Interviewer: What is the target?

Designer: A ReqiPepy6 Gp37-like protein from Bacillales, possibly a single domain of it. The binder is a nanobody.

Interviewer: The target sequence is MNSFKRESNIIMGRASLSSYYFDYEFDVEYTDEPKKNHAEVTFYNLSSDRINRISRGDPLIINAGYENDVGSCFVGVVYEADTTKEGVDRETTVKAVDGTDQRDKLRVNKTYKEGTRASQIITDLCNIVGLSVGALNLPNDVQYRQGKHEAGTILYRLRLLAEDCGAKFNINKGLAYFRPPGEGDEVRFIFSPERGLVGSPEPFVEEDEDGNEIKGYNVKALLNHRVQADSIIEIKSKNVNGSFRVRKANHSGQTDGDEWYTEMEVVE

The starting nanobody is QVQLVESGGGLVQAGGSLRLSCAASGFTVDSHLMYWYRQAPGKEREWVAAISKFDSRTEYADSVKGRFTISRDNAKNTVYLQMNSLKPEDTAVYYCYVYKGQYYWGQGTQVTVSA

Predicted starting complex, target first:
């Protein structure tokens, strides 16, 4: 009998909660937009002592995969934990964001002197909001000859600064990425019917804010921790072949159940 | 239909030993995480021990570490809790538990440890 041995653990605060001893499920959402990514873990009958130790701001890391191939699906901080009780049974849902808790509302009102470059402002704002920079690849590092006044929500200002420079801004696993549109990180993994692809990629069409068509595929695979927003994946299947950029992704898993999937929206 | 039936409880003097059994039906005990819980009068039901599916890794609450051992017999589809060096604080109703898409509990078995 050949079974894929699924493995997972949740790092939460100082604790490591292994799928060997805990029943839980998780859901992780990634987007290539300049928004924090979200994760949710639901624990079934977590002890009172463990529930009481959960604090806002605690690290939350979701590791999942298969024997000898486990990696982080999500790295972030807890912003909410709720427990519901029905009789003696308790269900604890822990919500987290990659990046800083509640910092998506953090504001700035700061003036940068004449000649300041966008890269300098971006670095300063990332430091203020508590984001480390994972990549800063600006096609045009604009110099603000008259200076620059930045007021408002820091994440929104970072998006606008990226746009000034011909770049896109997104957050993955608590790191900020500034890159030309369409660039991403290659995943060294080929999705095929023999290598985790579930069913056939399904085409989609939608419109962006400007009315332009966006064409791509919805792709379902066995859970693969390597996938996040702006991953570049390769698909080898009967009807779809090539390299694609992940625009949105979801990891979902159940320690006691059938769910163990990565679902992706990909574009050329 | 999942069912869990505990047995083996009773009255025992402090320092004594007792072995609890949980006979399961409707599933195989090696395919799911299996747990023992206990509930003392006036207290919340608390986790005591767990045994992993397939490879039988075990974990224990701090209050019972070194004294209690969870095990299973797949041929009998039964999970055990060996309780040694029992203390009056171990007095409780002991429950077998599994999560299989929903919560399943046995009826419980009373353990009473006298001073």

Where do they meet?

Designer: Mainly at the target's Y20 to D23 loop, Y44 and N45, V88 to R90, and T255 and D256. Numbering runs sequentially along each chain, with no antibody scheme. All structures and outcomes here are computed, not measured.

Interviewer: Each variant builds on the parent, the best design so far. Take nanobody swaps H to Y at position 32, S to D at 56 and Y to H at 99. H32 hydrogen-bonds to target D256, S56 has no steady partner, and Y99 rests on target D23 and Y44. What affinity change is expected?

Designer: An increase, so this becomes the parent. Y32 packs on target D256, which gains a salt bridge from binder K53. D56 stays unengaged. H99 keeps the packing and hydrogen-bonds to target D23, though binder Y35 loses its bond there. Histidine may suit that acidic neighbor, but no swap is isolated.

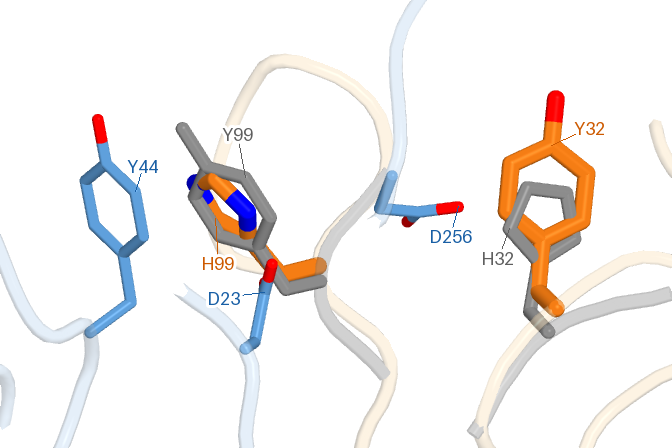
Y to H at 99 and H to Y at 32 near target D23, Y44 and D256, with old side chains gray, new ones orange and target residues blue. These views use one predicted model apiece and draw its polar contacts as dashes; the discussion ignores those that don't recur across predictions.

Interviewer: Try L to S at 33, R to N at 57 and Y to S at 97. L33 and R57 lie against target Y20 and Y21, and Y97 hydrogen-bonds to target N45. Is affinity gained or lost?

Designer: A large loss is predicted, with no reliable docking. Shrinking all three probably removes too much packing surface.

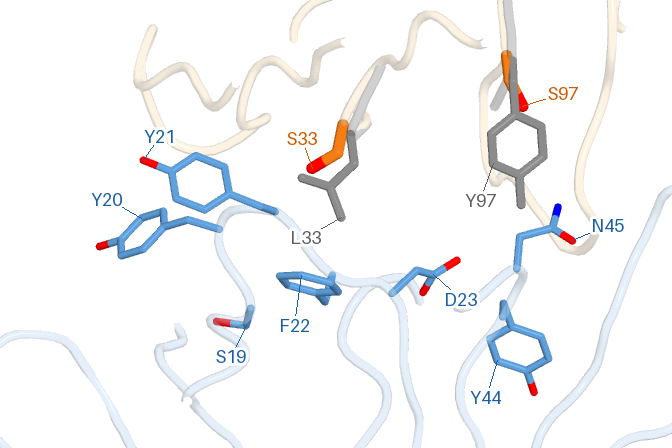
L to S at 33 and Y to S at 97, overlaid on the parent's pose near target Y20, Y21 and N45.

Interviewer: Consider Y to F at 35, F to S at 54 and R to I at 57. Y35 hydrogen-bonds to target Y21's backbone, F54 grazes target K5, and R57 hydrogen-bonds to target Y20. Up, down or flat?

Designer: Far down, as modelled. F35 only brushes the target, S54 has no lasting contact, and I57 packs without hydrogen-bonding. Greasy replacements apparently cannot cover for those polar links.

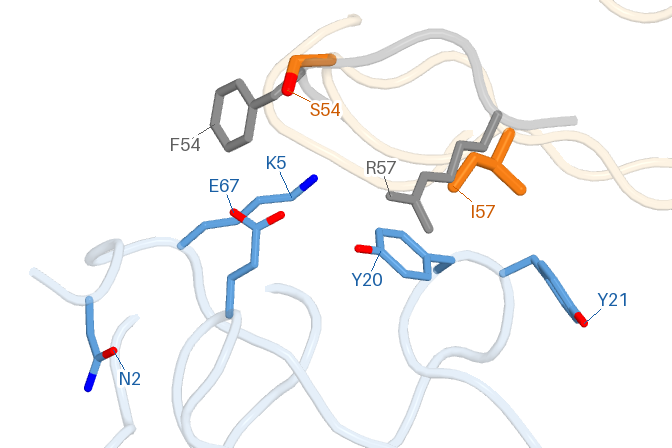
R to I at 57 and F to S at 54, with target K5, Y20 and Y21.

Interviewer: Now S to D at 31, Y to K at 32, S to A at 52 and H to P at 99. S31 and Y32 meet target D256, S52 meets Y20, and H99 bonds to D23. Enhancing, reducing or neutral?

Designer: Strongly affinity-reducing, by prediction. D31 is unengaged and A52 keeps its packing. K32 salt-bridges target D256, but binder K53 stops doing so. P99 loses the hydrogen bond and the contact with target Y44, a plausible cost.

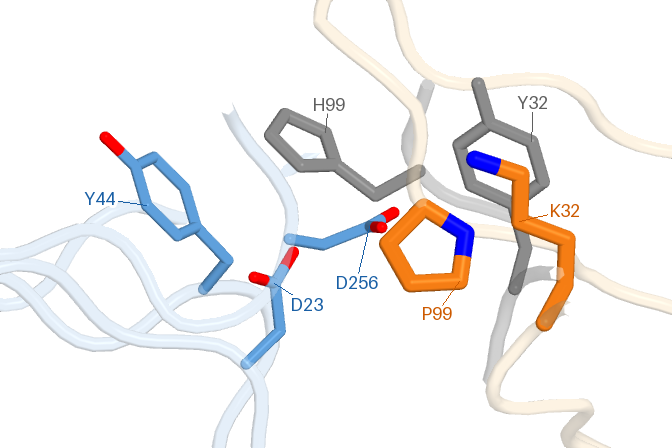
H to P at 99 and Y to K at 32, with target D23, Y44 and D256.

Interviewer: Take L to Y at 33, D to G at 55, K to G at 100 and Y to R at 103. L33 sits on the target's Y20 loop, D55 pairs with target K5, K100 is free, and Y103 lies across target Y44, N45 and D89. Where does this stand?

Designer: Far behind the parent in the predictions, without a dependable pose. Crowding at 33, the missing acid or the missing ring could each contribute.

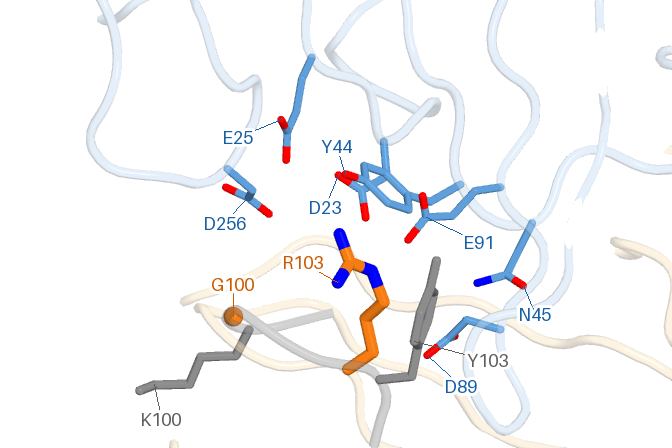
Y to R at 103 and K to G at 100, with target Y44, N45, D89 and D256.

Interviewer: What change is expected from R to L at 57, E to F at 59 and H to N at 99? R57 and E59 both touch target Y21, while H99 touches D23 and Y44.

Designer: A large decrease, with no trustworthy placement. Leucine cannot make arginine's hydrogen bond, and asparagine offers less packing surface than histidine, which may explain it.

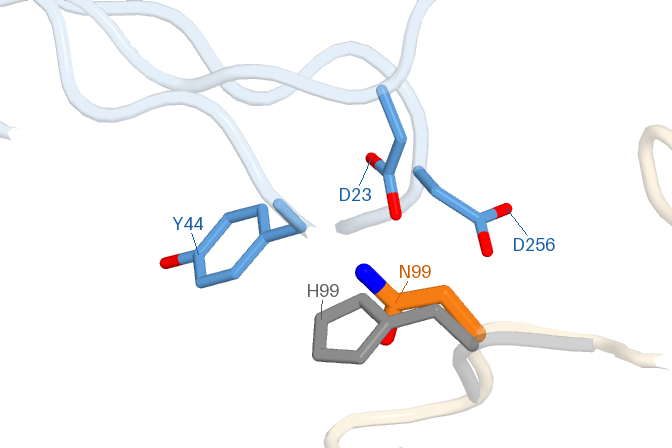
H to N at 99, overlaid on the parent's pose beside target D23 and Y44.

Interviewer: Try Y to L at 35, K to Q at 53, Y to F at 97 and Y to H at 103. These hydrogen-bond to target Y21, T255, N45 and R90, respectively. Gain or loss?

Designer: A heavy predicted loss, and the pose is uncertain. Altering so many anchors together leaves the cause unresolved.

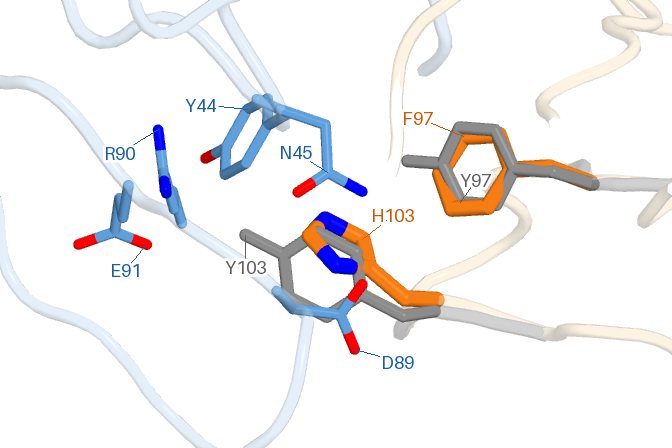
Y to H at 103 and Y to F at 97, overlaid on the parent's pose near target Y44, N45 and D89.

Interviewer: Consider A to S at 50 and R to Y at 57. Both touch target Y21, and R57 also bonds to Y20. Up, down or flat?

Designer: Sharply down in the model, with no convincing docking. The target's tyrosines may prefer a nonpolar neighbor at 50 and a flexible, positively charged one at 57.

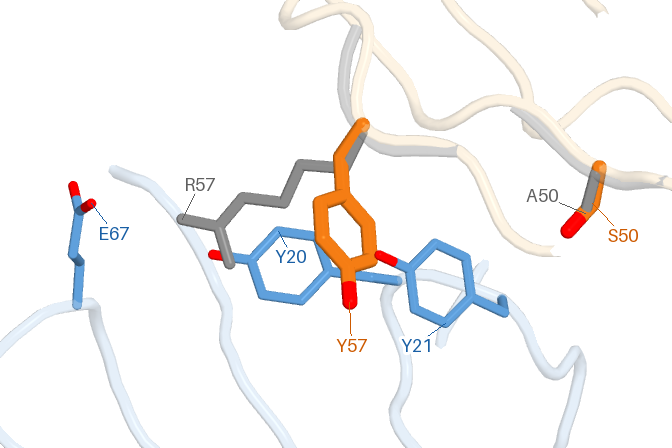
R to Y at 57 and A to S at 50, overlaid on the parent's pose beside target Y20 and Y21.

Interviewer: Classify F to I at 54, D to S at 55 and H to D at 99. F54 skims target K5, D55 salt-bridges it, and H99 bonds to target D23.

Designer: Predicted to be strongly affinity-reducing, with no settled pose. Serine cannot form the salt bridge, and D99 would probably repel target D23.

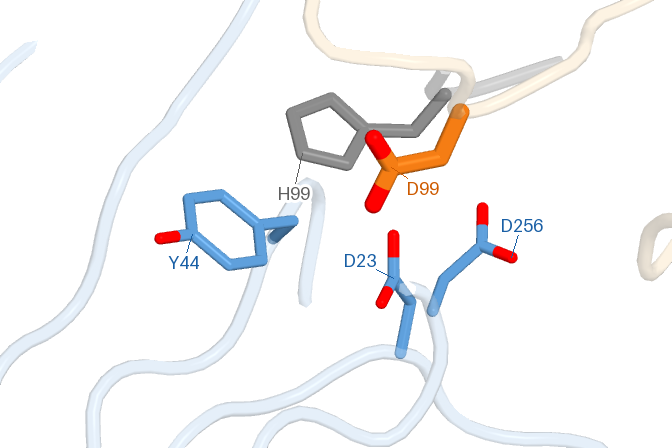
H to D at 99, overlaid on the parent's pose near target D23, Y44 and D256.

Interviewer: Where do S to E at 31 and Y to K at 97 leave us? S31 grazes target D256, and Y97 packs and hydrogen-bonds with target N45.

Designer: About level with the parent in predicted binding, so the parent stays. E31 is unengaged, while K97 salt-bridges target D89. The pose shifts, and binder Y35 and Y37 lose bonds to the target backbone. Gains and losses seem to cancel.

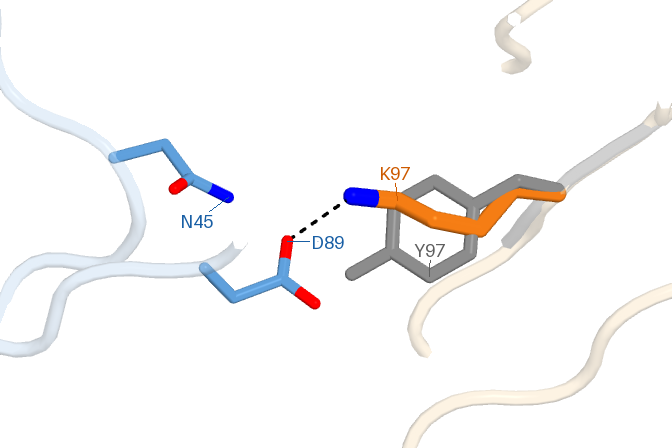
Y to K at 97 near target N45 and D89, with the parent overlaid on the new pose.

Interviewer: Take L to Y at 33, R to S at 57 and Y to M at 103. L33 and R57 share target Y20 and Y21, and Y103 covers target Y44, N45 and D89. What is expected?

Designer: A large decrease, with the docking in doubt. Tyrosine may be too bulky at 33, while the other swaps give up broad contact surfaces.

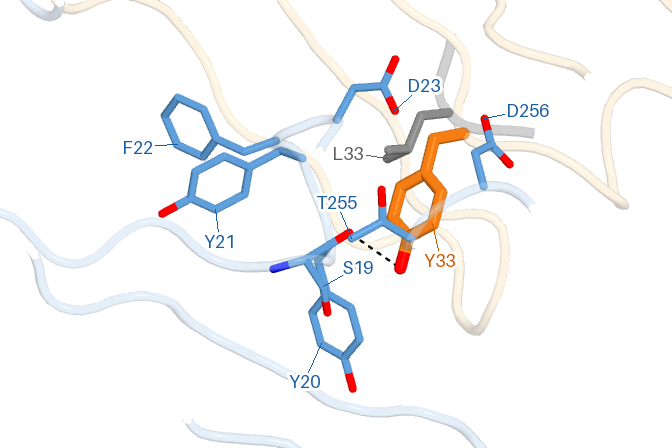
L to Y at 33, with target Y20, Y21, F22 and D23.

Interviewer: Try Y to W at 32, K to P at 53, Y to F at 97 and Y to E at 103. Y32 and K53 contact target D256, and Y97 and Y103 contact N45. Gain or loss?

Designer: A steep computed loss, with no reliable pose. Proline removes K53's charge, and E103 would face acidic target D89, so both are suspects.

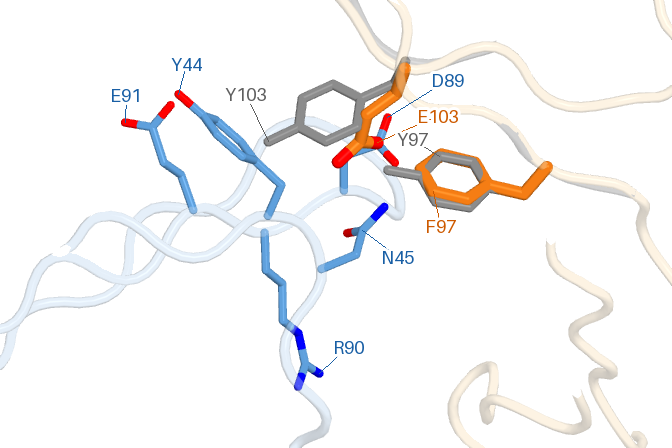
Y to E at 103 and Y to F at 97, overlaid on the parent's pose near target N45, D89 and E91.

Interviewer: Consider L to I at 33 and Y to F at 97. L33 rests on target Y20, Y21 and D23, and Y97 bonds to target N45. Up, down or flat?

Designer: Up in the predictions, making this the parent. I33 trades target D23 for F22, perhaps a better nonpolar match. F97 packs without the hydrogen bond. Binder H99 and the G101 backbone now bond to target D256, while binder K53 loses its salt bridge. Neither swap can take sole credit.

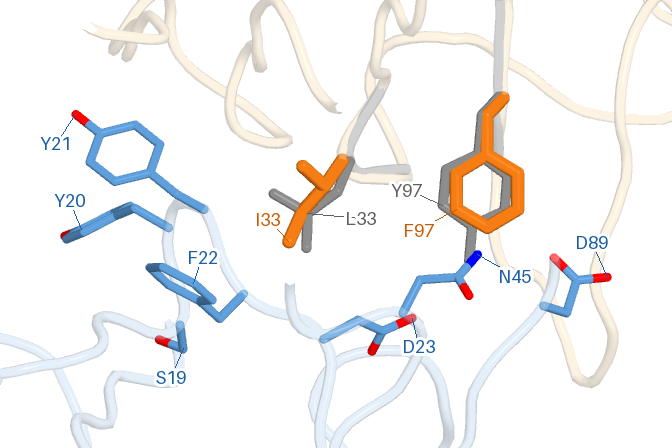
L to I at 33 and Y to F at 97, with target Y20, Y21, F22 and N45.

Interviewer: Classify D to N at 30, S to A at 52, F to Y at 97 and Q to G at 102. S52 touches target Y20, F97 touches N45, and the others lack steady partners.

Designer: Affinity-enhancing, as modelled, and it becomes the parent. N30 and G102 remain unengaged, and A52 keeps its packing. Y97 restores the hydrogen bond to target N45, and binder Y35 gains one to target D23's backbone. Those bonds may help, though the swaps are not separated.

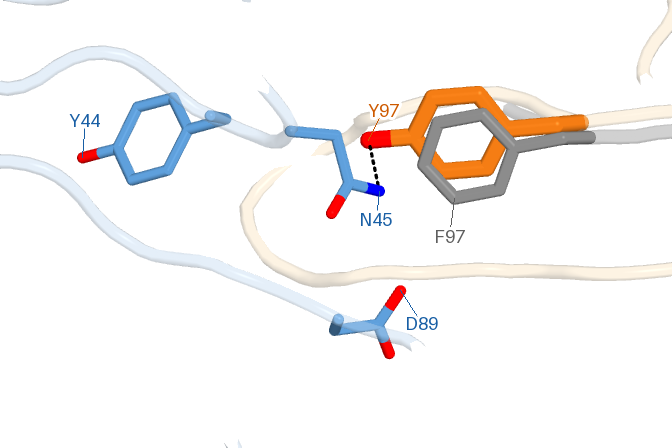
F to Y at 97, with target Y44, N45 and D89.

Interviewer: Take D to N at 55, K to H at 100 and Y to D at 103. D55 pairs with target K5, K100 brushes D256, and Y103 spans Y44, N45 and D89. Where does this stand?

Designer: Far behind, by prediction. N55 loses the salt bridge, H100 still only brushes the target, and D103 sits against target D89. Lost packing and like-charge repulsion probably add up.

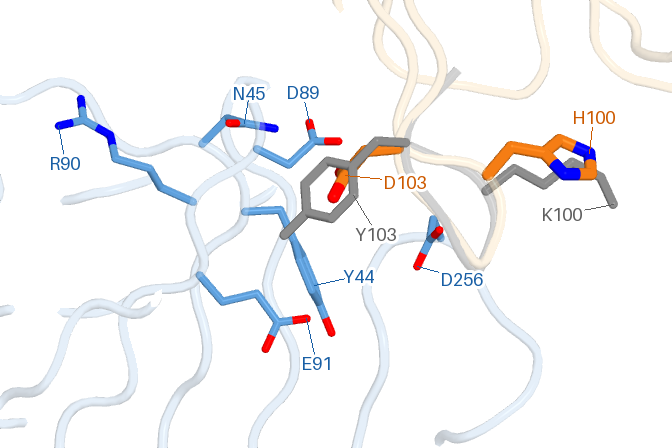
Y to D at 103 and K to H at 100, with target Y44, N45, D89 and D256.

Interviewer: What is expected from Y to N at 32, Y to F at 35, A to P at 50 and K to H at 100? Y32 and K100 touch target D256, Y35 bonds to Y21 and D23, and A50 touches Y21.

Designer: A decrease. N32 loses contact, while P50 and H100 keep their predecessors' partners. F35 packs on target Y21 but makes no hydrogen bonds, again suggesting that the hydroxyl matters.

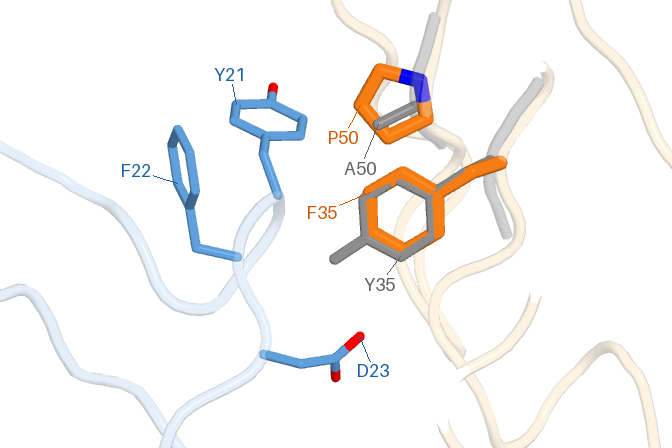
Y to F at 35 and A to P at 50, with target Y21, F22 and D23.

Interviewer: Which design is best overall?

Designer: The current parent, predicted to bind far better than the start, with a confidently modelled interface. It carries the swaps to N30, Y32, I33, A52, D56, H99 and G102, with Y97 restored.

Its sequence is QVQLVESGGGLVQAGGSLRLSCAASGFTVNSYIMYWYRQAPGKEREWVAAIAKFDDRTEYADSVKGRFTISRDNAKNTVYLQMNSLKPEDTAVYYCYVHKGGYYWGQGTQVTVSA

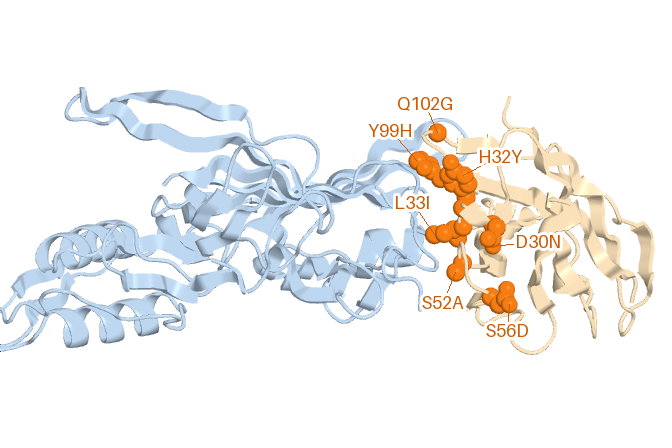
The final complex, target pale blue and binder pale orange, with side chains that differ from the start as orange spheres.

Interviewer: What does this target want from a binder?

Designer: Swaps always came in groups, so single-position advice is inference. Around the target's Y20 loop, the predictions favor a medium aliphatic residue at binder position 33, tyrosine at 35, small nonpolar residues at 50 and 52, and arginine at 57. They favor an acid at 55 for target K5, and histidine at 99 near target D23, Y44 and D256.

Around target N45, they favor tyrosine at 103 and a ring at 97, though lysine is tolerated there. Binder framework residues E44, R45 and W105, never varied, hold the target's V88 to R90 stretch. The predictions disfavor acids at 99 or 103, tyrosine or serine at 33, and losing the hydroxyl at 35.